A tryptophan in a loop of alpha-ribazole phosphatase marks the binding site, alongside several leucines and the exposed edge of the target's C-terminal strand.

Target sequence: MDLVLIRHPEVAVEAGVCYGHTDVPLQSDASASAHALTPRMKALGVPVCVDGWYTSPLTRCMSLAQALAADVHIDMHVDARLTELDFGAWEGRKWDTIDRALIDAWAADIEHAAPHGGESLAQFTTRVVAWFDETCVERQSAQHVHVIAHAGVVRVLAAHLLGLARDDTLQWPLDFCAIAWFRRVRGRWLLVRWNA

Starting minibinder, 90 residues: MKEVRVKIGEDYTVKLINEDGLILLLQARNSLGNDYLQITDPKTGNMAVIPLDDGEEYYIEDLDLSVSYDEENDEFIVKFFDDSFTVTPR

Predicted starting complex, target first:
């Protein structure tokens, strides 16, 4: 089985602003990104026309998904468990303007702290992994599962599949529109390509 | 076919360069007690991550290389079939 995760394109939000699960729009029309995605996937050897396409319901993912579905005859499944981490009261603010005491409290217990009033990393991981377990483990109806989602979703799944610490995948570069390709071989997951 | 070995538990990088200027950095890493080989293109940050799997060989098609594990020496074995790759430093 192949799991292919795609980060949404650039958003119309100032650099360094936390937007989390806030439904921010794309910086540009998604059709160019959708047109570019097909040849990029083909060059990697990943098929585009498969039945197992999923997307976050947030506009920045949904816009790309809709543009791709218009170009390619695919059915896009929407799943709310693929929504980005809810950063609560921090959303809409520049990261460097958030109270240092709150940032330090968050860093001291990264898994469970939610000083922003949103989701802890543990809560976020639970819903994303529940989607993964249902779709990629229990169902096993497709050889290819393709997902348009967010950096947080991609990084959480990478750590989960590879058995790595959260801090390891947080340090990996992940560009807008980047592809992260995982393959299951004999019960083990490997990362075939990251940030493709 | 050429071969390099990457010893587990040592902090070093094996560097491969081919005639097209493709650079691959090979590193044995550990996270949460899980050993893995990381293969990185430093120009792009593009990478592959291969878990330690006793008795299994993983082929990476677009890099034309395979990864396996030598239990006796506690090393990853990387076989690369692009004959233009060289190891740097030696």
């Amino acid at each position: 089985m192949d799991l292919v995760l795609i980060r949404h394109p650039e958003v119309a939000v100032e650099a360094g602003v936390c937007y989390g699960h806030t439904d921010v729009p794309l910086q540009s029309d998604a059709s160019a990104s959708a047109h570019a995605l097909t040849p990029r996937m083909k060059a990697l050897g990943v098929p585009v026309c498969v039945d197992g396409w999923y997307t976050s319901p947030l506009t920045r993912c949904m816009s790309l998904a809709q543009a791709l579905a218009a170009d390619v005859h695919i059915d896009m499944h929407v799943d709310a468990r693929l929504t980005e981490l809810d950063f609560g009261a921090w959303e809409g603010r520049k990261w460097d303007t958030i109270d240092r005491a709150l940032i330090d409290a968050w860093a001291a217990d990264i898994e469970h702290a939610a000083p922003h009033g949103g989701e802890s990393l543990a809560q976020f991981t639970t819903r994303v992994v529940a989607w993964f377990d249902e779709t990629c483990v229990e169902r096993q109806s497709a050889q290819h599962v393709h997902v348009i989602a967010h950096a947080g979703v991609v990084r959480v799944l990478a750590a989960h599949l590879l058995g790595l610490a959260r801090d390891d995948t947080l340090q990996w570069p992940l560009d807008f529109c980047a592809i992260a390709w995982f393959r299951r071989v004999r019960g083990r997951w490997l990362l075939v390509r990251w940030n493709a | 076919m050429k071969e390099v070995r990457v010893k587990i538990g040592e902090d070093y990088t094996v560097k491969l360069i081919n005639e097209d200027g493709l650079i691959l950095l090979l590193q044995a890493r550990n996270s949460l007690g899980n050993d893995y080989l990381q293969i990185t293109d430093p120009k792009t940050g593009n990478m592959a991550v291969i878990p330690l799997d006793d008795g299994e060989e993983y082929y990476i098609e677009d890099l034309d290389l395979s990864v396996s594990y030598d239990e006796e020496n506690d090393e990853f074995i990387v076989k690369f079939f692009d004959d233009s790759f060289t190891v740097t430093p030696r």

All structures and binding effects here are computed rather than measured, and may be mistaken.

Binder strand 5 pairs with the target's edge strand through the backbones of M47 and V49, whose side chains meet that tryptophan, target W172. Binder S31, L32, N34 and Y36 engage target residues 163–168. Below, positions up to 90 belong to the binder and those from 162 onward to the target. Each candidate is compared with the parent sequence, the best design so far, and its substitutions are kept only if it replaces that parent.

## Candidate 1: M47I and I60D

With M47I and I60D, the complex is predicted to be much less stable. I47 retains methionine's contacts with W172 and W194 and adds L191. D60 forms a salt bridge with R193, where isoleucine made no steady contact, and E56 switches from R186 to R188. These contacts do not explain the loss.

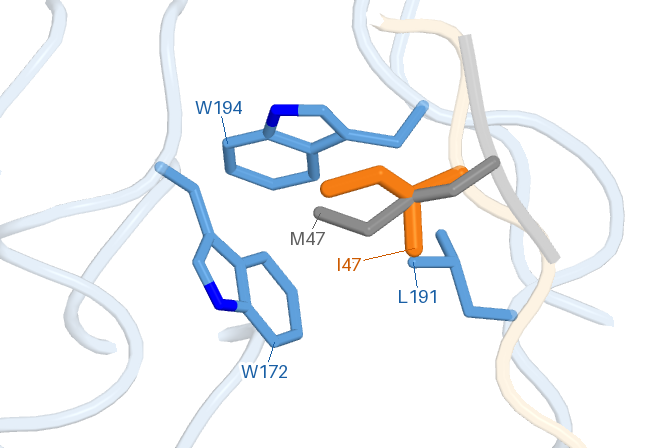
M47I beside target W172, L191 and W194, with the old side chain gray, the new one orange and target residues blue. Dashes in these pictures mark polar contacts in a single prediction; the text counts only contacts that most of the models share.

## Candidate 2: G45K and I60D

The predicted effect of G45K and I60D on binding is positive. Lysine rests against P173, which glycine only grazed, D60 again pairs with R193, and P51 gains contact with L162. Added packing and charge complementarity may both contribute. This candidate becomes the parent sequence.

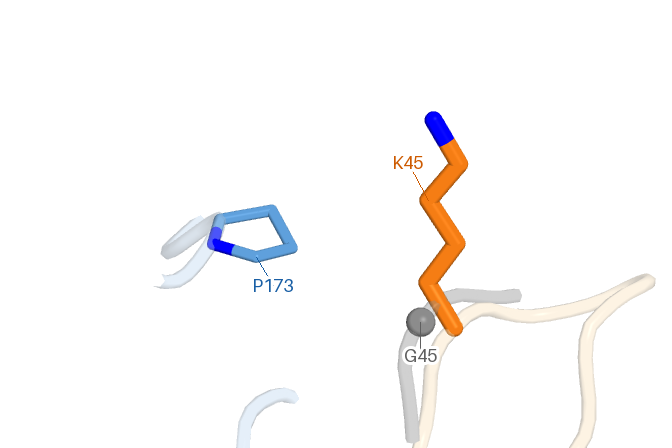
G45K beside target P173.

## Candidate 3: N46I and M47I

In short, N46I with M47I is modelled as far worse. I46 lies against W172 and W194, whereas asparagine only brushed the target's C terminus. Residue 47 keeps its backbone pairing, but its side chain leaves those tryptophans for R193. This rearrangement may cover the aromatic patch less well.

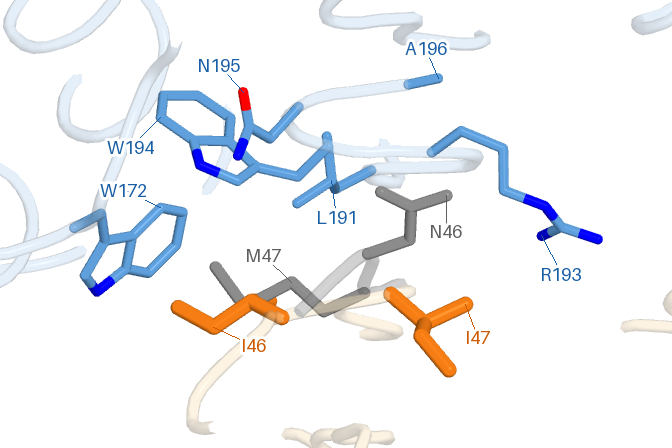
N46I and M47I near target W172, L191, R193 and W194.

## Candidate 4: Q38F and V49L

The expected effect of Q38F and V49L on affinity is strongly detrimental. In the parent, V49 sits among L162, W172 and L191, while Q38 has no steady target contact. The candidate cannot be placed reliably, so crowding by the larger side chains is only a possibility.

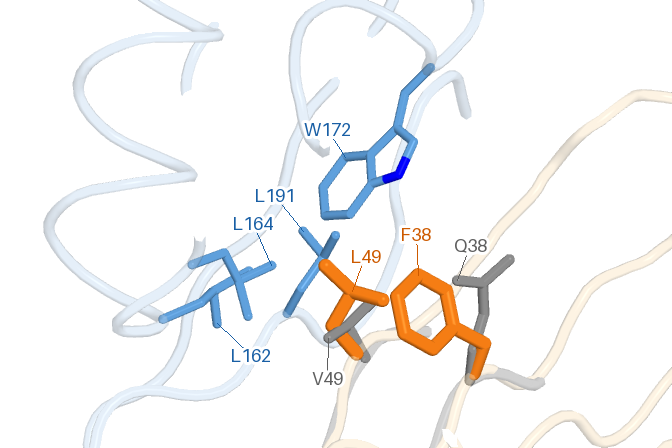
Q38F and V49L laid onto the parent's pose, with target L162, L164, W172 and L191.

## Candidate 5: K45W and D53W

With K45W and D53W, predicted binding improves over the parent. W45 reaches W172 as well as P173. W53 trades aspartate's salt bridge with R188 for packing against V185, R186 and L190, and nearby T44 and N46 gain hydrogen bonds to N195. The indole rings plausibly bury more surface at both ends of the paired strand. Both substitutions enter the parent sequence.

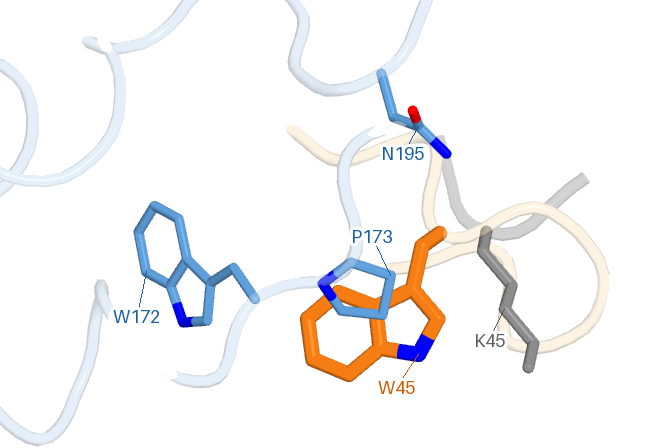
K45W near target W172, P173 and N195.

## Candidate 6: Y58R and D60S

If the binder acquires Y58R and D60S, the complex is expected to be much less stable. Y58 lay against L190 and D60 paired with R193, but neither replacement holds a steady contact. The pose shifts, and S31 loses L164 and A165. A more positive strand 6 probably also suits this arginine-rich surface poorly.

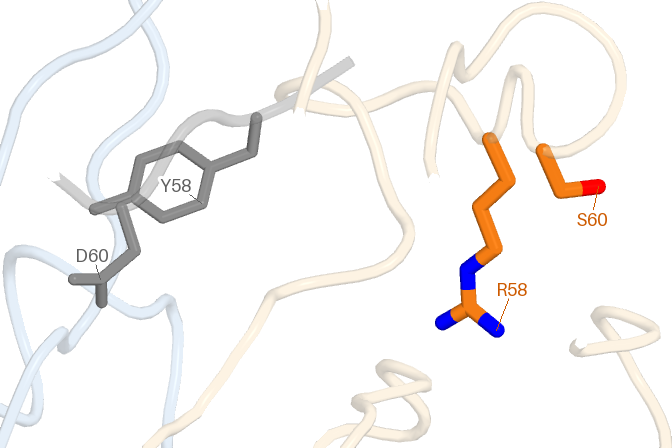
Y58R and D60S, with the parent binder laid onto the new pose.

## Candidate 7: W45N and W53D

The computed effect of W45N and W53D on binding is negative. N45 keeps P173 but loses W172, and the neighboring hydrogen bonds to N195 disappear. D53 recovers its salt bridge with R188, which apparently does not make up for removing the tryptophans.

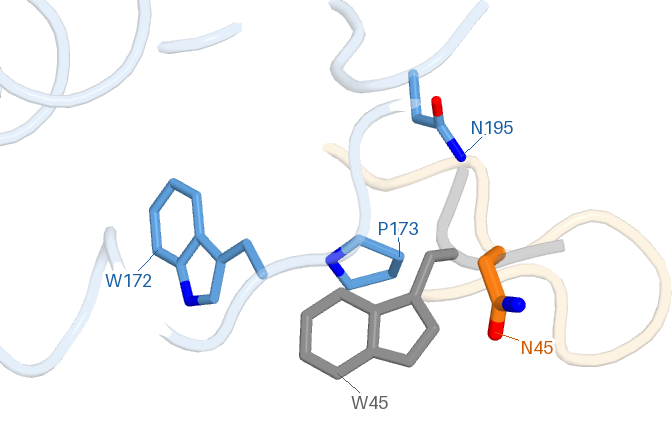
W45N near target W172, P173 and N195.

## Candidate 8: S31Y and L32F

The prediction for S31Y with L32F is, in brief, far worse. Both parent residues contact L164, and the serine also hydrogen-bonds to D168 and the A165 backbone. No dependable binding mode emerges for the candidate. Aromatic rings may be too bulky for this close approach.

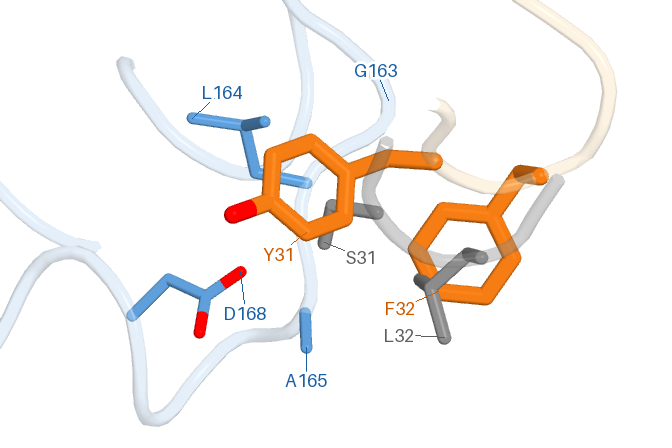
S31Y and L32F near target G163, L164, A165 and D168.

## Candidate 9: W45I and Y58V

For predicted affinity, W45I and Y58V are strongly detrimental. I45 still meets P173 and V58 still meets L190, but position 45 loses W172 and the hydrogen bonds to N195 lapse. Hydrophobicity alone seems insufficient without the reach of an aromatic ring at one or both positions.

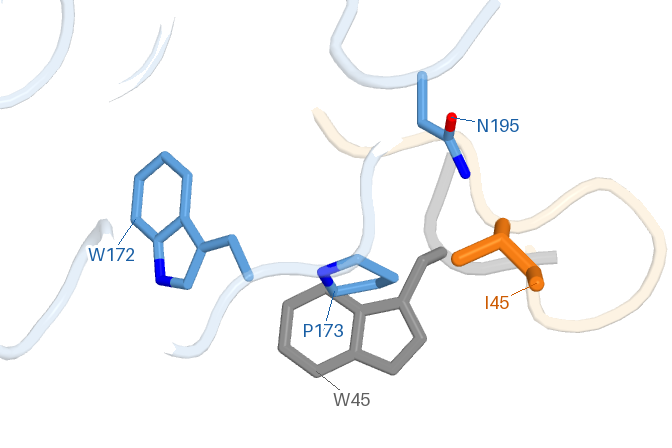
W45I near target W172, P173 and N195.

## Candidate 10: P51V and Y58E

With P51V and Y58E, modelled binding deteriorates sharply. Proline and tyrosine both covered L190, whereas V51 contacts L162 and E58 only skims L190. Uncovering this leucine and placing a charge beside it probably accounts for the loss.

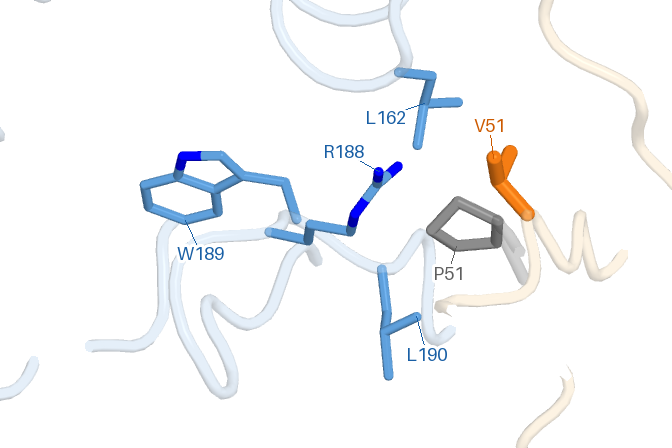
P51V near target L162, R188, W189 and L190.

## Candidate 11: V49L and D60E

A binder carrying V49L and D60E is predicted to form a much less stable complex. L49 keeps W172 and L191 but loses L162. E60 preserves the salt bridge, yet L63 leaves R193 and the hydrogen bonds to N195 are lost. Each substitution adds just one methylene, suggesting that side-chain size matters at one or both sites.

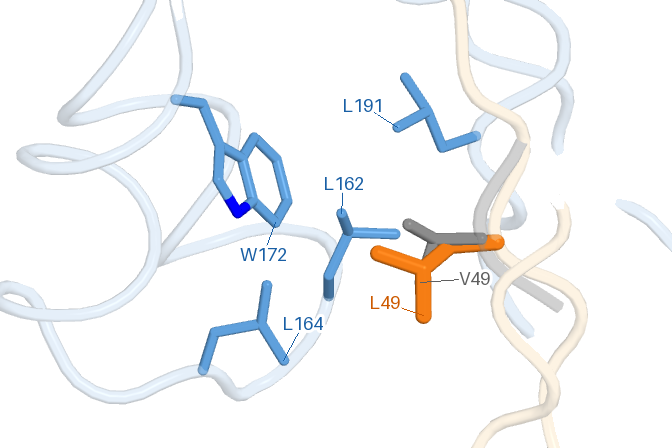
V49L among target L162, L164, W172 and L191.

## Candidate 12: N34E and M47V

The predicted effect of N34E and M47V on binding is strongly negative. In the parent, N34 hydrogen-bonds to the G163 backbone and M47 contacts W172, L191 and W194. The candidate's placement is uncertain, but glutamate lacks asparagine's hydrogen-bond donor and valine may underfill the hydrophobic patch.

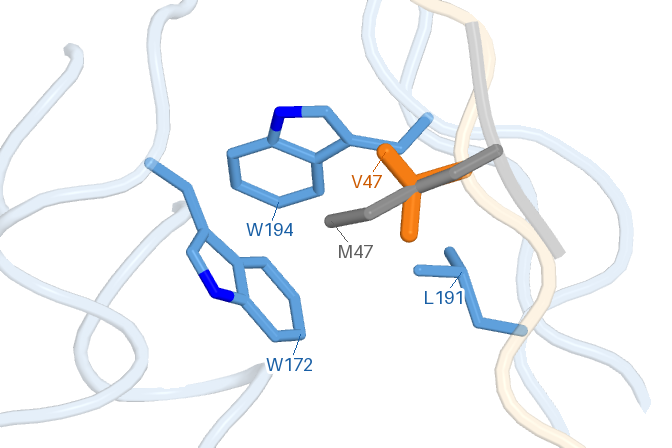
M47V laid onto the parent's pose, with target W172, L191 and W194.

## Candidate 13: M47I and A48M

In a word, the prediction for M47I with A48M is better. I47 preserves methionine's contacts, while M48 lies along R193, which alanine scarcely reached. R29 gains a salt bridge with D168, and N46 a hydrogen bond to the W194 backbone. Since M47I also appears in unfavorable candidates, M48 or the altered surroundings may make the difference, though neither is isolated. Both substitutions join the parent sequence.

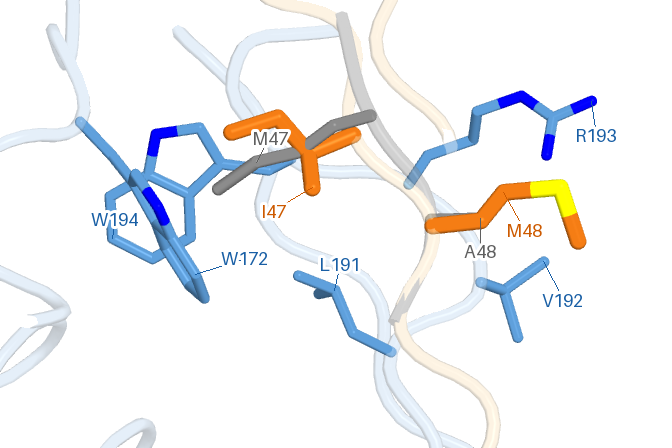
M47I and A48M near target W172, L191, V192, R193 and W194.

## Candidate 14: S31V and L52Q

The expected effect of S31V and L52Q on affinity is severely detrimental. Valine lacks the hydroxyl that serine offers to A165 and D168, whereas L52 bonds to R188 through its backbone, which glutamine could also do. This casts suspicion on S31V, but there is no trustworthy model of the new contacts.

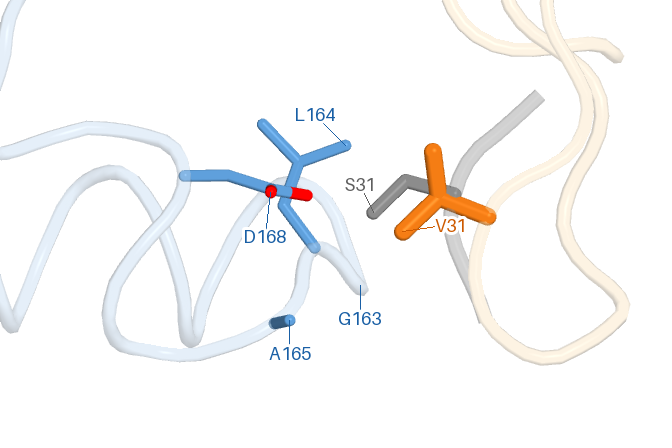
S31V near target G163, L164, A165 and D168.

## Candidate 15: P51N and L63V

With P51N and L63V, computed binding falls far below that of the parent. N51 exchanges proline's packing against R188 and L190 for a backbone hydrogen bond to R188, and the shorter V63 no longer holds R193. The R29–D168 and W45–W172 contacts also disappear, suggesting that the disturbance spreads across the interface.

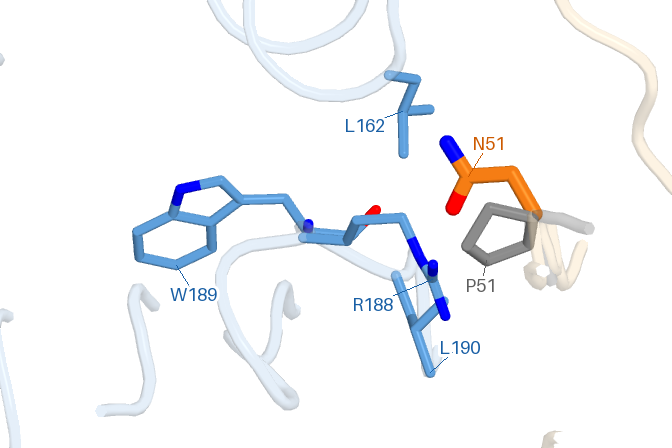
P51N near target L162, R188, W189 and L190.

## Candidate 16: S31D and I50L

With S31D and I50L, the complex is predicted to be much less stable. I50 only grazes L190 in the parent, while S31 hydrogen-bonds to D168. An aspartate at 31 could repel that acidic residue, although the candidate has no reliable pose with which to check this.

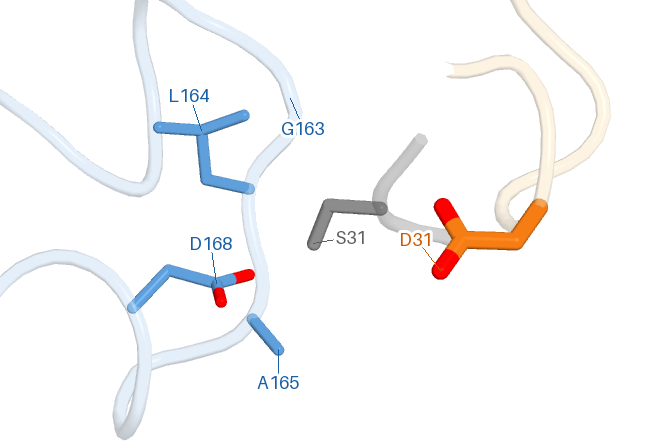
S31D laid onto the parent's pose, with target G163, L164, A165 and D168.

## Resulting design

Candidate 13 is the best overall, with predicted binding far better than that of the starting design. Its net substitutions are G45W, M47I, A48M, D53W and I60D.

Final sequence: MKEVRVKIGEDYTVKLINEDGLILLLQARNSLGNDYLQITDPKTWNIMVIPLWDGEEYYDEDLDLSVSYDEENDEFIVKFFDDSFTVTPR

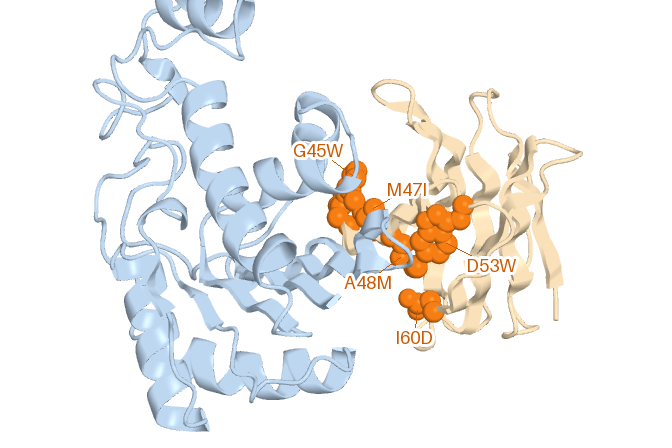
The final complex, with the target pale blue, the binder pale orange and side chains that differ from the start as orange spheres.

Because substitutions come in pairs, preferences at single positions are inferences. The predictions favor a binder strand paired with the backbone of target L191 and W194, carrying isoleucine or methionine at 47 and valine at 49 against target W172. They favor tryptophans at 45 and 53 to extend that packing, with P51 and Y58 covering target L190. Target R193 is best served by aspartates at 60 and 62 together with nonpolar M48 and L63. Near target G163–D168, the preferred arrangement is a small hydrogen-bonding serine at 31, with L32 and N34 alongside.

The predictions argue against aromatic, branched or acidic replacements at 31, isoleucine at 46, leucine at 49, replacement of P51, and exchange of the aromatic residues at 45 and 58 for smaller or charged side chains.